Interviewer: The target is a DUF7683 domain-containing protein from Bacteroidota: METEVQRLISWFDKETDSLISEYNIEVLISLDELKTIFDPYPDDPLMYMVYDISPEIGVSLNKYFPFSFDFEKYSYQLDCFTAGT

The starting nanobody, numbered sequentially along its chain, is: QVQLQESGGGLVQAGGSLRLSCAASGRTFSLYNMGWFRQAPGKEREFVAAISSSGDSTYDADSVKGRFAISRDNAKNTVYLQMNSLKPEDTAVYYCAASRLEISGFIGGIANYWGQGTQVTVSS

Backbone model:
Amino acid sequence: METEVQRLISWFDKETDSLISEYNIEVLISLDELKTIFDPYPDDPLMYMVYDISPEIGVSLNKYFPFSFDFEKYSYQLDCFTAGT
Amino acid sequence: QVQLQESGGGLVQAGGSLRLSCAASGRTFSLYNMGWFRQAPGKEREFVAAISSSGDSTYDADSVKGRFAISRDNAKNTVYLQMNSLKPEDTAVYYCAASRLEISGFIGGIANYWGQGTQVTVSS
């Protein structure tokens, strides 16, 4: 059974580990498309876990939507949360 | 690269106490609900306790209510499970987890991060 989630890119300052911002991508790319890019863990078929975004993965994501990465300053991850009850 | 690391497990006699710790490395988890789950041999992983990201709310499984207490220290990026009045049926591998999902989904076992687990063994 799937839980309703909103998927997003979160990025963090590499020195302080503080959250800088988030970008909701739920309407921009499907779960099936994300699975082809991220190769999900075998025990996480619905991609509820967090996945790091490497520069290579960033290029693949940019095929679906524009996004300005700065991997020198920030670490990026695919994350999700549940939108309300 | 980001890891939840459990510690404090071990062998203890029934009626005894243990305190589990879970430290997050490489990431600040102040945005995340934190929790503990456990899995005994041959059983499904089950919810034990959770604490909201703010620390204002705690949740306990009925089987541990009154015996276990969860807490967090966001400055140290650490969550704790104080386990008192331990019973043989508490024997399990205990997993730390972190989730931005709503608490009901998290209690149901859906989380963004999982630790590797620490063994707790309670002898009679």
């Amino acid at each position: 059974m799937e839980t309703e989630v909103q998927r997003l890119i979160s990025w963090f300052d590499k020195e302080t580990d503080s959250l800088i911002s988030e970008y909701n991508i739920e309407v921009l790319i499907s779960l099936d498309e994300l699975k082809t890019i991220f190769d999900p863990y075998p025990d996480d078929p619905l991609m509820y876990m967090v996945y790091d975004i490497s520069p290579e993965i960033g290029v693949s994501l940019n095929k679906y939507f524009p996004f300005s990465f700065d991997f020198e300053k920030y670490s990026y991850q695919l994350d999700c949360f549940t939108a309300g009850t | 690269q980001v890891q939840l690391q459990e510690s404090g497990g071990g062998l203890v006699q029934a009626g005894g106490s243990l305190r589990l710790s879970c430290a997050a490395s490489g990431r600040t988890f102040s945005l995340y609900n934190m929790g503990w789950f456990r899995q005994a041999p041959g059983k499904e992983r089950e919810f034990v306790a959770a604490i909201s990201s703010s620390g204002d709310s705690t949740y306990d499984a009925d089987s541990v209510k009154g015996r276990f207490a969860i807490s967090r220290d966001n400055a140290k990026n650490t969550v704790y499970l104080q386990m008192n009045s331990l019973k043989p049926e508490d024997t399990a591998v205990y997993y730390c987890a972190a989730s931005r999902l709503e608490i009901s989904g998290f209690i149901g076992g859906i989380a963004n991060y999982w630790g590797q687990g620490t063994q707790v063994t309670v002898s009679s």

Designer: Every structure and binding outcome here is a computed prediction rather than a measurement.

Interviewer: What does R to I at position 27, in the binder's CDR1, do?

Designer: Predicted binding is weaker. R27 lies against target F12, forms a salt bridge with D17 and hydrogen bonds to S75. Isoleucine cannot make those polar side-chain interactions, which may explain the loss, though the mutant has no reliable modeled placement.

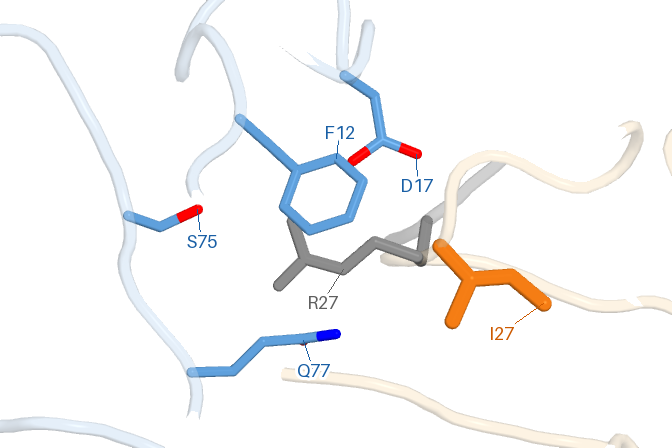
R to I at position 27, overlaid on the earlier pose, with the old side chain gray, the new one orange and target F12, D17, S75 and Q77 blue. Dashes in these pictures mark polar contacts in a single prediction; a bond that most other predictions lack is treated as absent in the text.

Interviewer: And N to D at position 112, in CDR3?

Designer: Predicted affinity falls. N112 hydrogen bonds to target D79 and the backbones of Y48, V50 and C80. The mutant's pose is uncertain, but aspartate lacks the amide's hydrogen bond donor and would put a negative charge beside D79, probably a poor match.

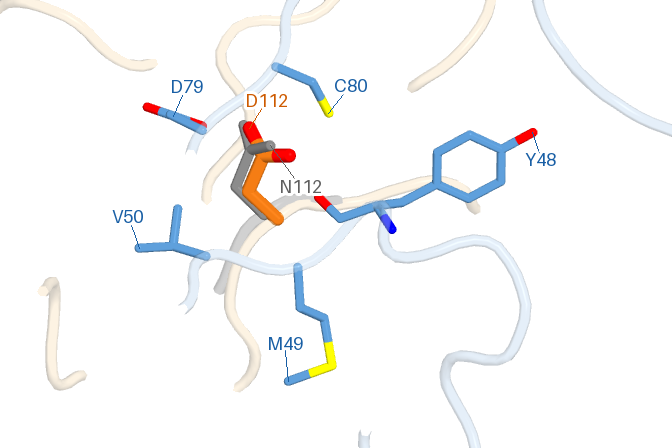
N to D at position 112, overlaid on the earlier pose, with target Y48, V50, D79 and C80.

Interviewer: What about Y to W at position 113, next door?

Designer: Predicted binding is about the same, so the baseline stays. Tryptophan keeps tyrosine's contact with target V50 but loses its hydrogen bond to Q77, suggesting that bond contributes little.

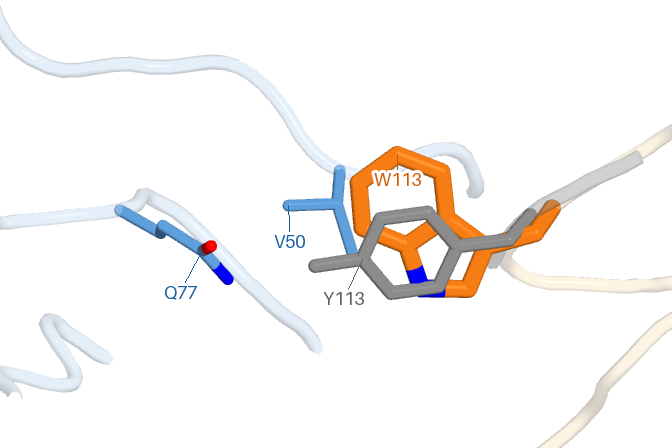
Y to W at position 113, with target V50 and Q77.

Interviewer: How does Y to N at position 32, in CDR1, fare?

Designer: Predicted affinity is essentially unchanged, and the edit is left out. Y32 hydrogen bonds to target Q77 and D79, whereas the shorter asparagine makes no consistent contact. Binder R27 also loses its backbone hydrogen bond to target D17. These bonds appear dispensable here.

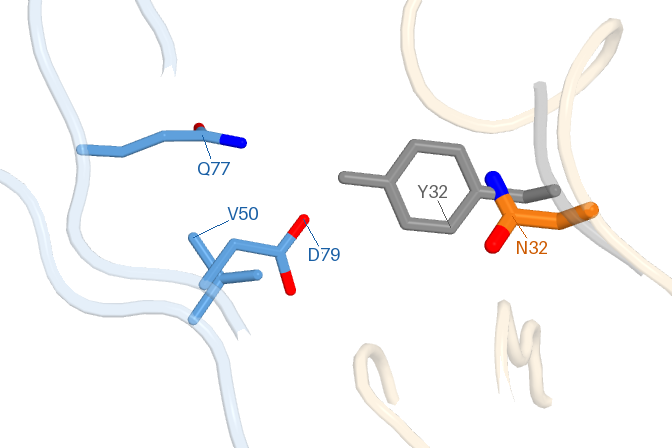
Y to N at position 32, with target V50, Q77 and D79.

Interviewer: Suppose R to L at position 27 comes with N to Y at position 112?

Designer: That mutant has weaker predicted binding and cannot be placed with confidence. Leucine cannot form the salt bridge to target D17, and tyrosine may be too bulky for the site by target D79 and C80. Either edit could be responsible.

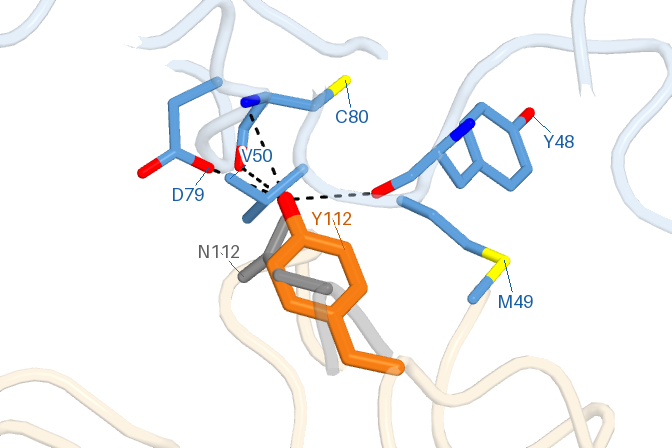
N to Y at position 112, with target Y48, V50, D79 and C80.

Interviewer: What happens with R to D at position 27?

Designer: Predicted binding is far stronger, and this becomes the baseline. In place of arginine's contacts with target F12, D17 and S75, aspartate rests against S18 and hydrogen bonds to it and to the L19 backbone. Meanwhile, binder framework residue Q1 gains contacts with target F12 and Q77 and a backbone hydrogen bond to D17. A short hydrogen bond acceptor seems to suit this target loop better than a hydrophobic side chain, while leaving room for Q1.

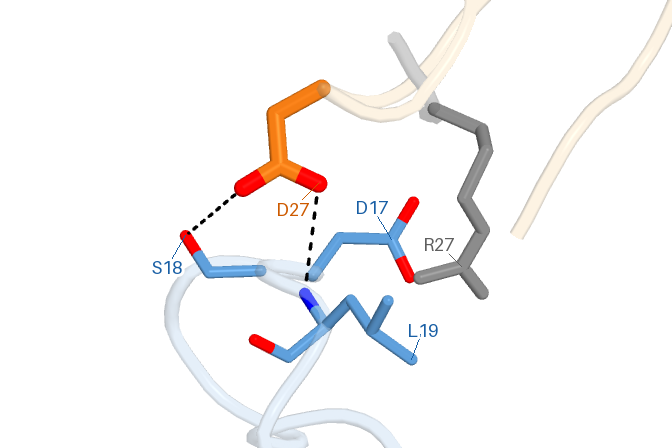
R to D at position 27, with the old binder overlaid on the new pose beside target D17, S18 and L19.

Interviewer: And G to S at position 108, in CDR3?

Designer: Predicted affinity holds level, so glycine stays. G108 only grazes target M1. Serine sits more fully against it, and binder I110 gains contact with target T3, but this extra contact near the start of the target chain brings no evident benefit.

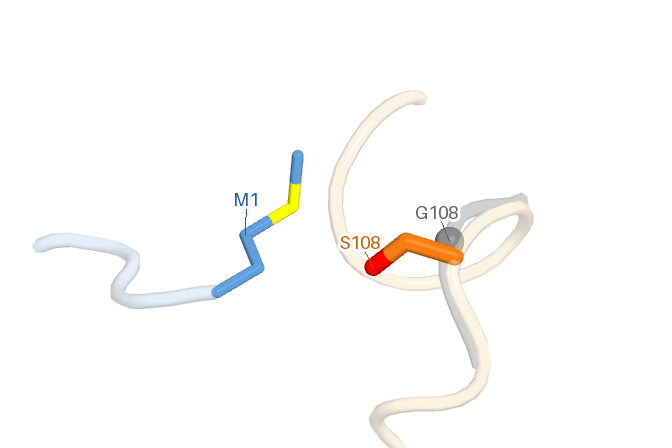
G to S at position 108, with target M1.

Interviewer: What about T to E at position 28, in CDR1, with L to E at position 101, in CDR3?

Designer: Predicted affinity falls sharply. In the baseline, T28 touches target L19, and L101 nestles among target V5, Y48, C80 and F81. Burying charges against such nonpolar surfaces is probably costly, but the mutant has no dependable pose and the two effects cannot be separated.

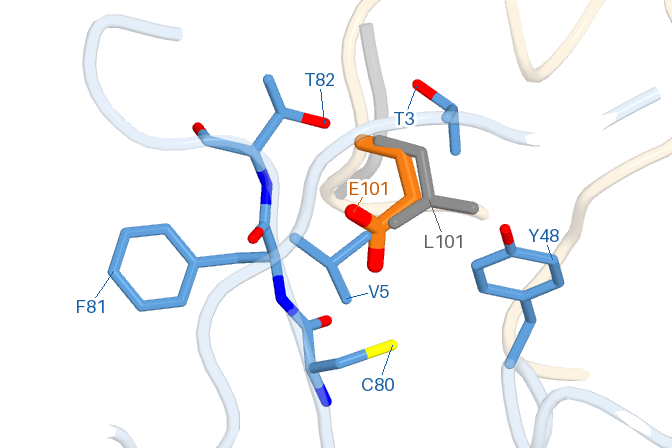
L to E at position 101, overlaid on the earlier pose, with target V5, Y48, C80 and F81.

Interviewer: What does R to T at position 100, in CDR3, do?

Designer: It makes predicted binding far weaker. R100 forms a salt bridge with target E22, lies along F81 and pairs backbone to backbone with T82. The mutant's placement is unresolved, but a short, neutral threonine would lose the charge pairing and presumably much of the F81 contact.

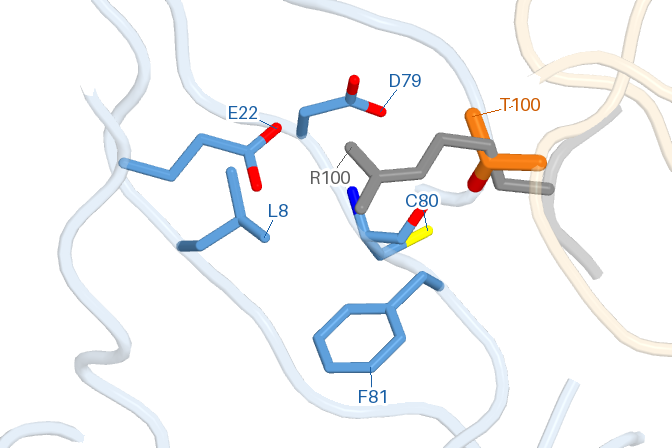
R to T at position 100, overlaid on the earlier pose, with target E22, D79 and F81.

Interviewer: How about S to A at position 99 with E to D at position 102, both in CDR3?

Designer: Predicted affinity rises, and both edits join the baseline. Neither serine nor alanine at 99 contacts the target consistently. D102 keeps glutamate's hydrogen bond to target T3 and backbone hydrogen bond to T82, but no longer presses against T82. Binder I110 gains contact with target T3, while binder L101 loses target V5 and Y48. These contacts don't explain the gain, and neither edit can take the credit alone.

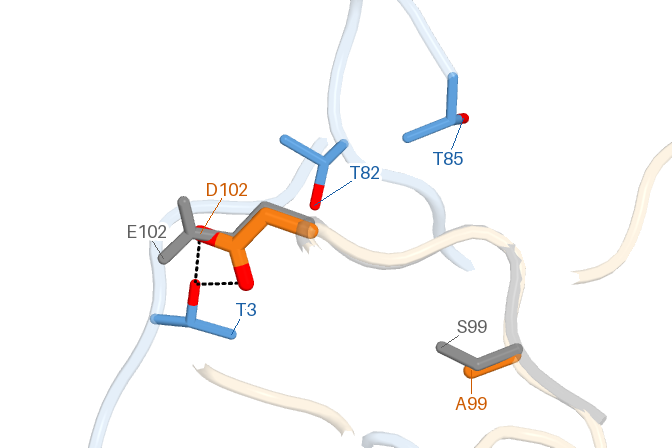
E to D at position 102 and S to A at position 99, with target T3, T82 and T85.

Interviewer: And L to T at position 101?

Designer: Predicted binding is much weaker. Leucine rests against target C80 and F81, whereas threonine merely brushes T82. Binder D27 also loses its bond to the target L19 backbone, and binder I110 loses target M1. Threonine is probably too small and polar for this patch.

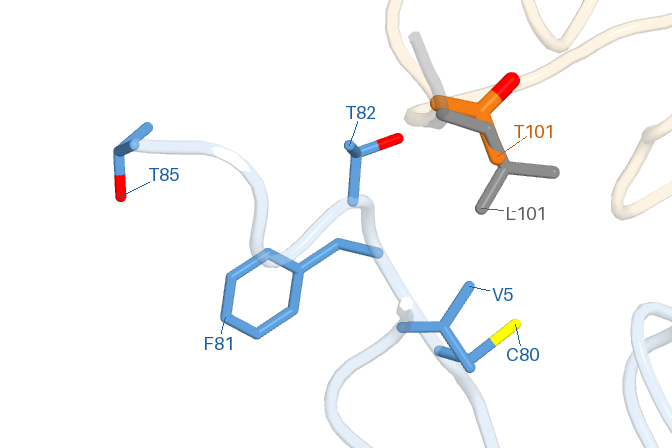
L to T at position 101, with target V5, C80, F81 and T82.

Interviewer: What comes of Y to L at position 113?

Designer: There is no real change in predicted affinity, and tyrosine stays. Like tryptophan, leucine keeps the contact with target V50 and gives up the Q77 hydrogen bond. Covering V50 with something hydrophobic seems sufficient, with or without a ring.

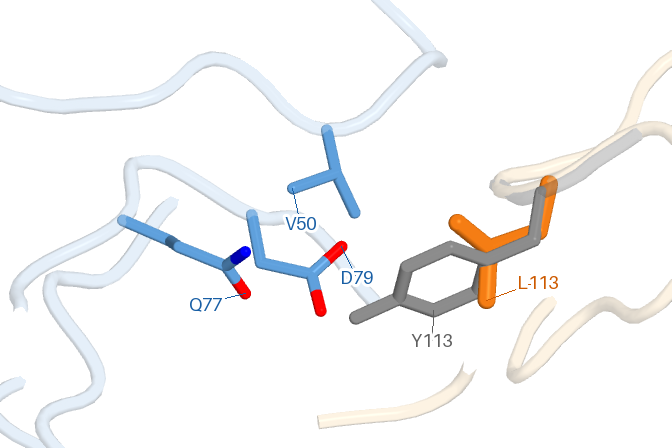
Y to L at position 113, with target V50, Q77 and D79.

Interviewer: How does R to K at position 100 fare?

Designer: Predicted affinity falls steeply, and no trustworthy pose emerges. In this baseline, R100 engages target E22, F81 and T82 and has a backbone hydrogen bond to T85. Lysine keeps the charge, so charge alone appears insufficient. Arginine's flat guanidinium group, missing from both lysine and threonine, may be what lets it pair with E22 while lying along F81.

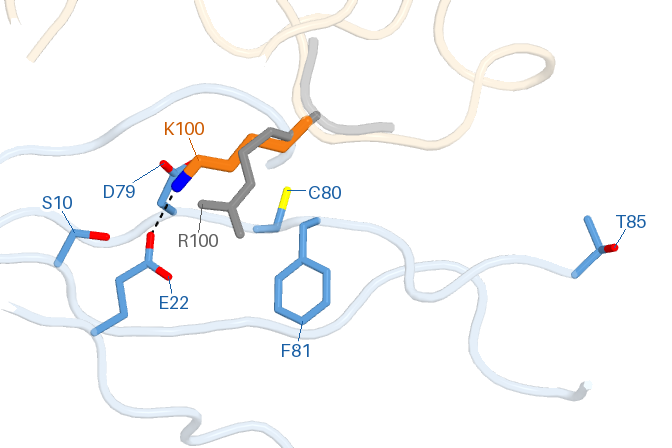
R to K at position 100, with target E22, F81 and T85.

Interviewer: What about I to M at position 110, in CDR3?

Designer: Predicted binding is stronger, making this the baseline. Isoleucine touches target M1, T3 and Y48, while methionine retains only Y48. Binder Q1 also loses contact with target Q77, and binder N112 its hydrogen bond to target D79. The flexible, unbranched side chain may fit Y48 more comfortably, but the contacts alone don't account for the gain.

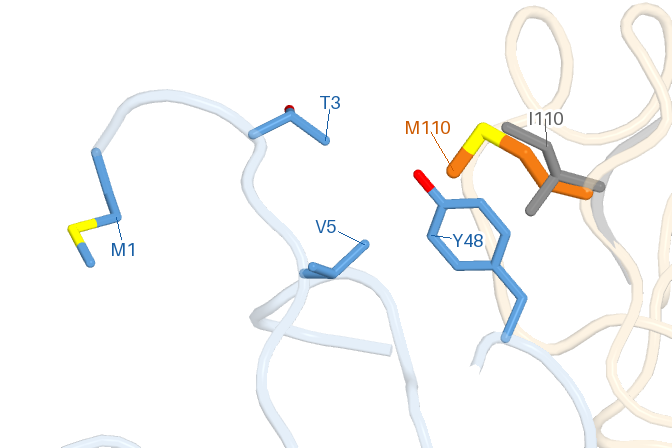
I to M at position 110, with target M1, T3, V5 and Y48.

Interviewer: And L to Y at position 101?

Designer: This mutant's predicted binding is far weaker. Leucine here touches only target F81. Tyrosine also reaches V5, Y48 and C80 and hydrogen bonds to the Y48 backbone. Binder N112 loses its own bond to that backbone, although it regains target D79, and binder Q1 regains target Q77. The large ring may crowd the site and compete with N112, so more contact need not mean a better fit.

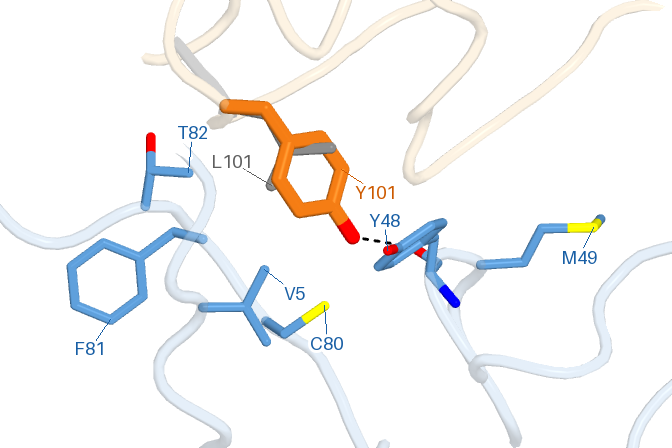
L to Y at position 101, with target V5, Y48, C80 and F81.

Interviewer: What happens with L to I at position 101?

Designer: Predicted affinity rises, and the edit is kept. Isoleucine retains target F81 and adds V5, while binder D102 gains a hydrogen bond to target T3. It has leucine's size and nonpolar character but branches closer to the backbone, which plausibly fills the patch without tyrosine's bulk or threonine's polarity.

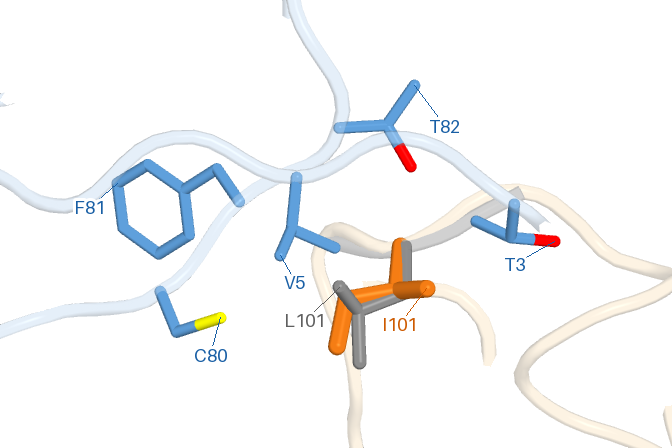
L to I at position 101, with target T3, V5 and F81.

Interviewer: Which design comes out best overall?

Designer: That last mutant, with far stronger predicted binding than the start. It carries R to D at position 27, S to A at position 99, L to I at position 101, E to D at position 102 and I to M at position 110.

Its sequence is: QVQLQESGGGLVQAGGSLRLSCAASGDTFSLYNMGWFRQAPGKEREFVAAISSSGDSTYDADSVKGRFAISRDNAKNTVYLQMNSLKPEDTAVYYCAAARIDISGFIGGMANYWGQGTQVTVSS

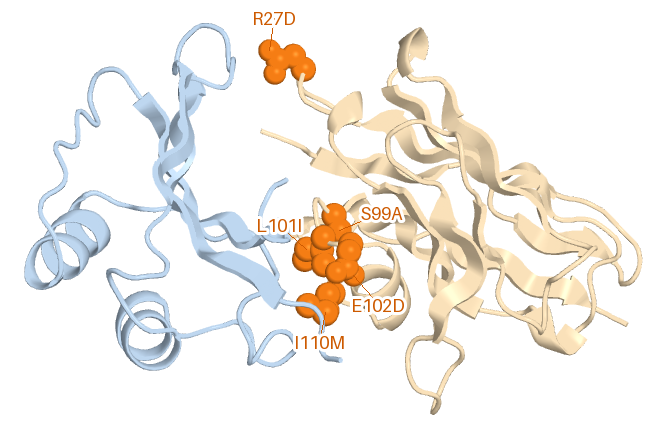
The whole final complex, with the target pale blue, the binder pale orange and side chains that differ from the start as orange spheres.

Interviewer: So what does this target want from a binder?

Designer: The predictions favor an interface carried mainly by CDR3. They favor arginine at 100 against target E22 and F81, a medium-sized hydrophobic residue at 101, preferably isoleucine, against target V5 and F81, and asparagine at 112 to bond with the target backbone. Methionine suits 110, beside target Y48 and, in the final model, T3. Aspartate at 102 bonds to target T3 and T82, though its benefit is seen only together with alanine at 99. Position 113 accepts tyrosine, tryptophan or leucine over target V50, while binder W114 covers target M49.

In CDR1, the predictions favor aspartate at 27. It is not among the final model's contacts, so its value may be partly indirect, with binder Q1 on target F12 and D17 and binder T28 on target L19. They argue against isoleucine at 27, lysine or threonine at 100, small polar or bulky aromatic side chains at 101, and a negative charge at 112.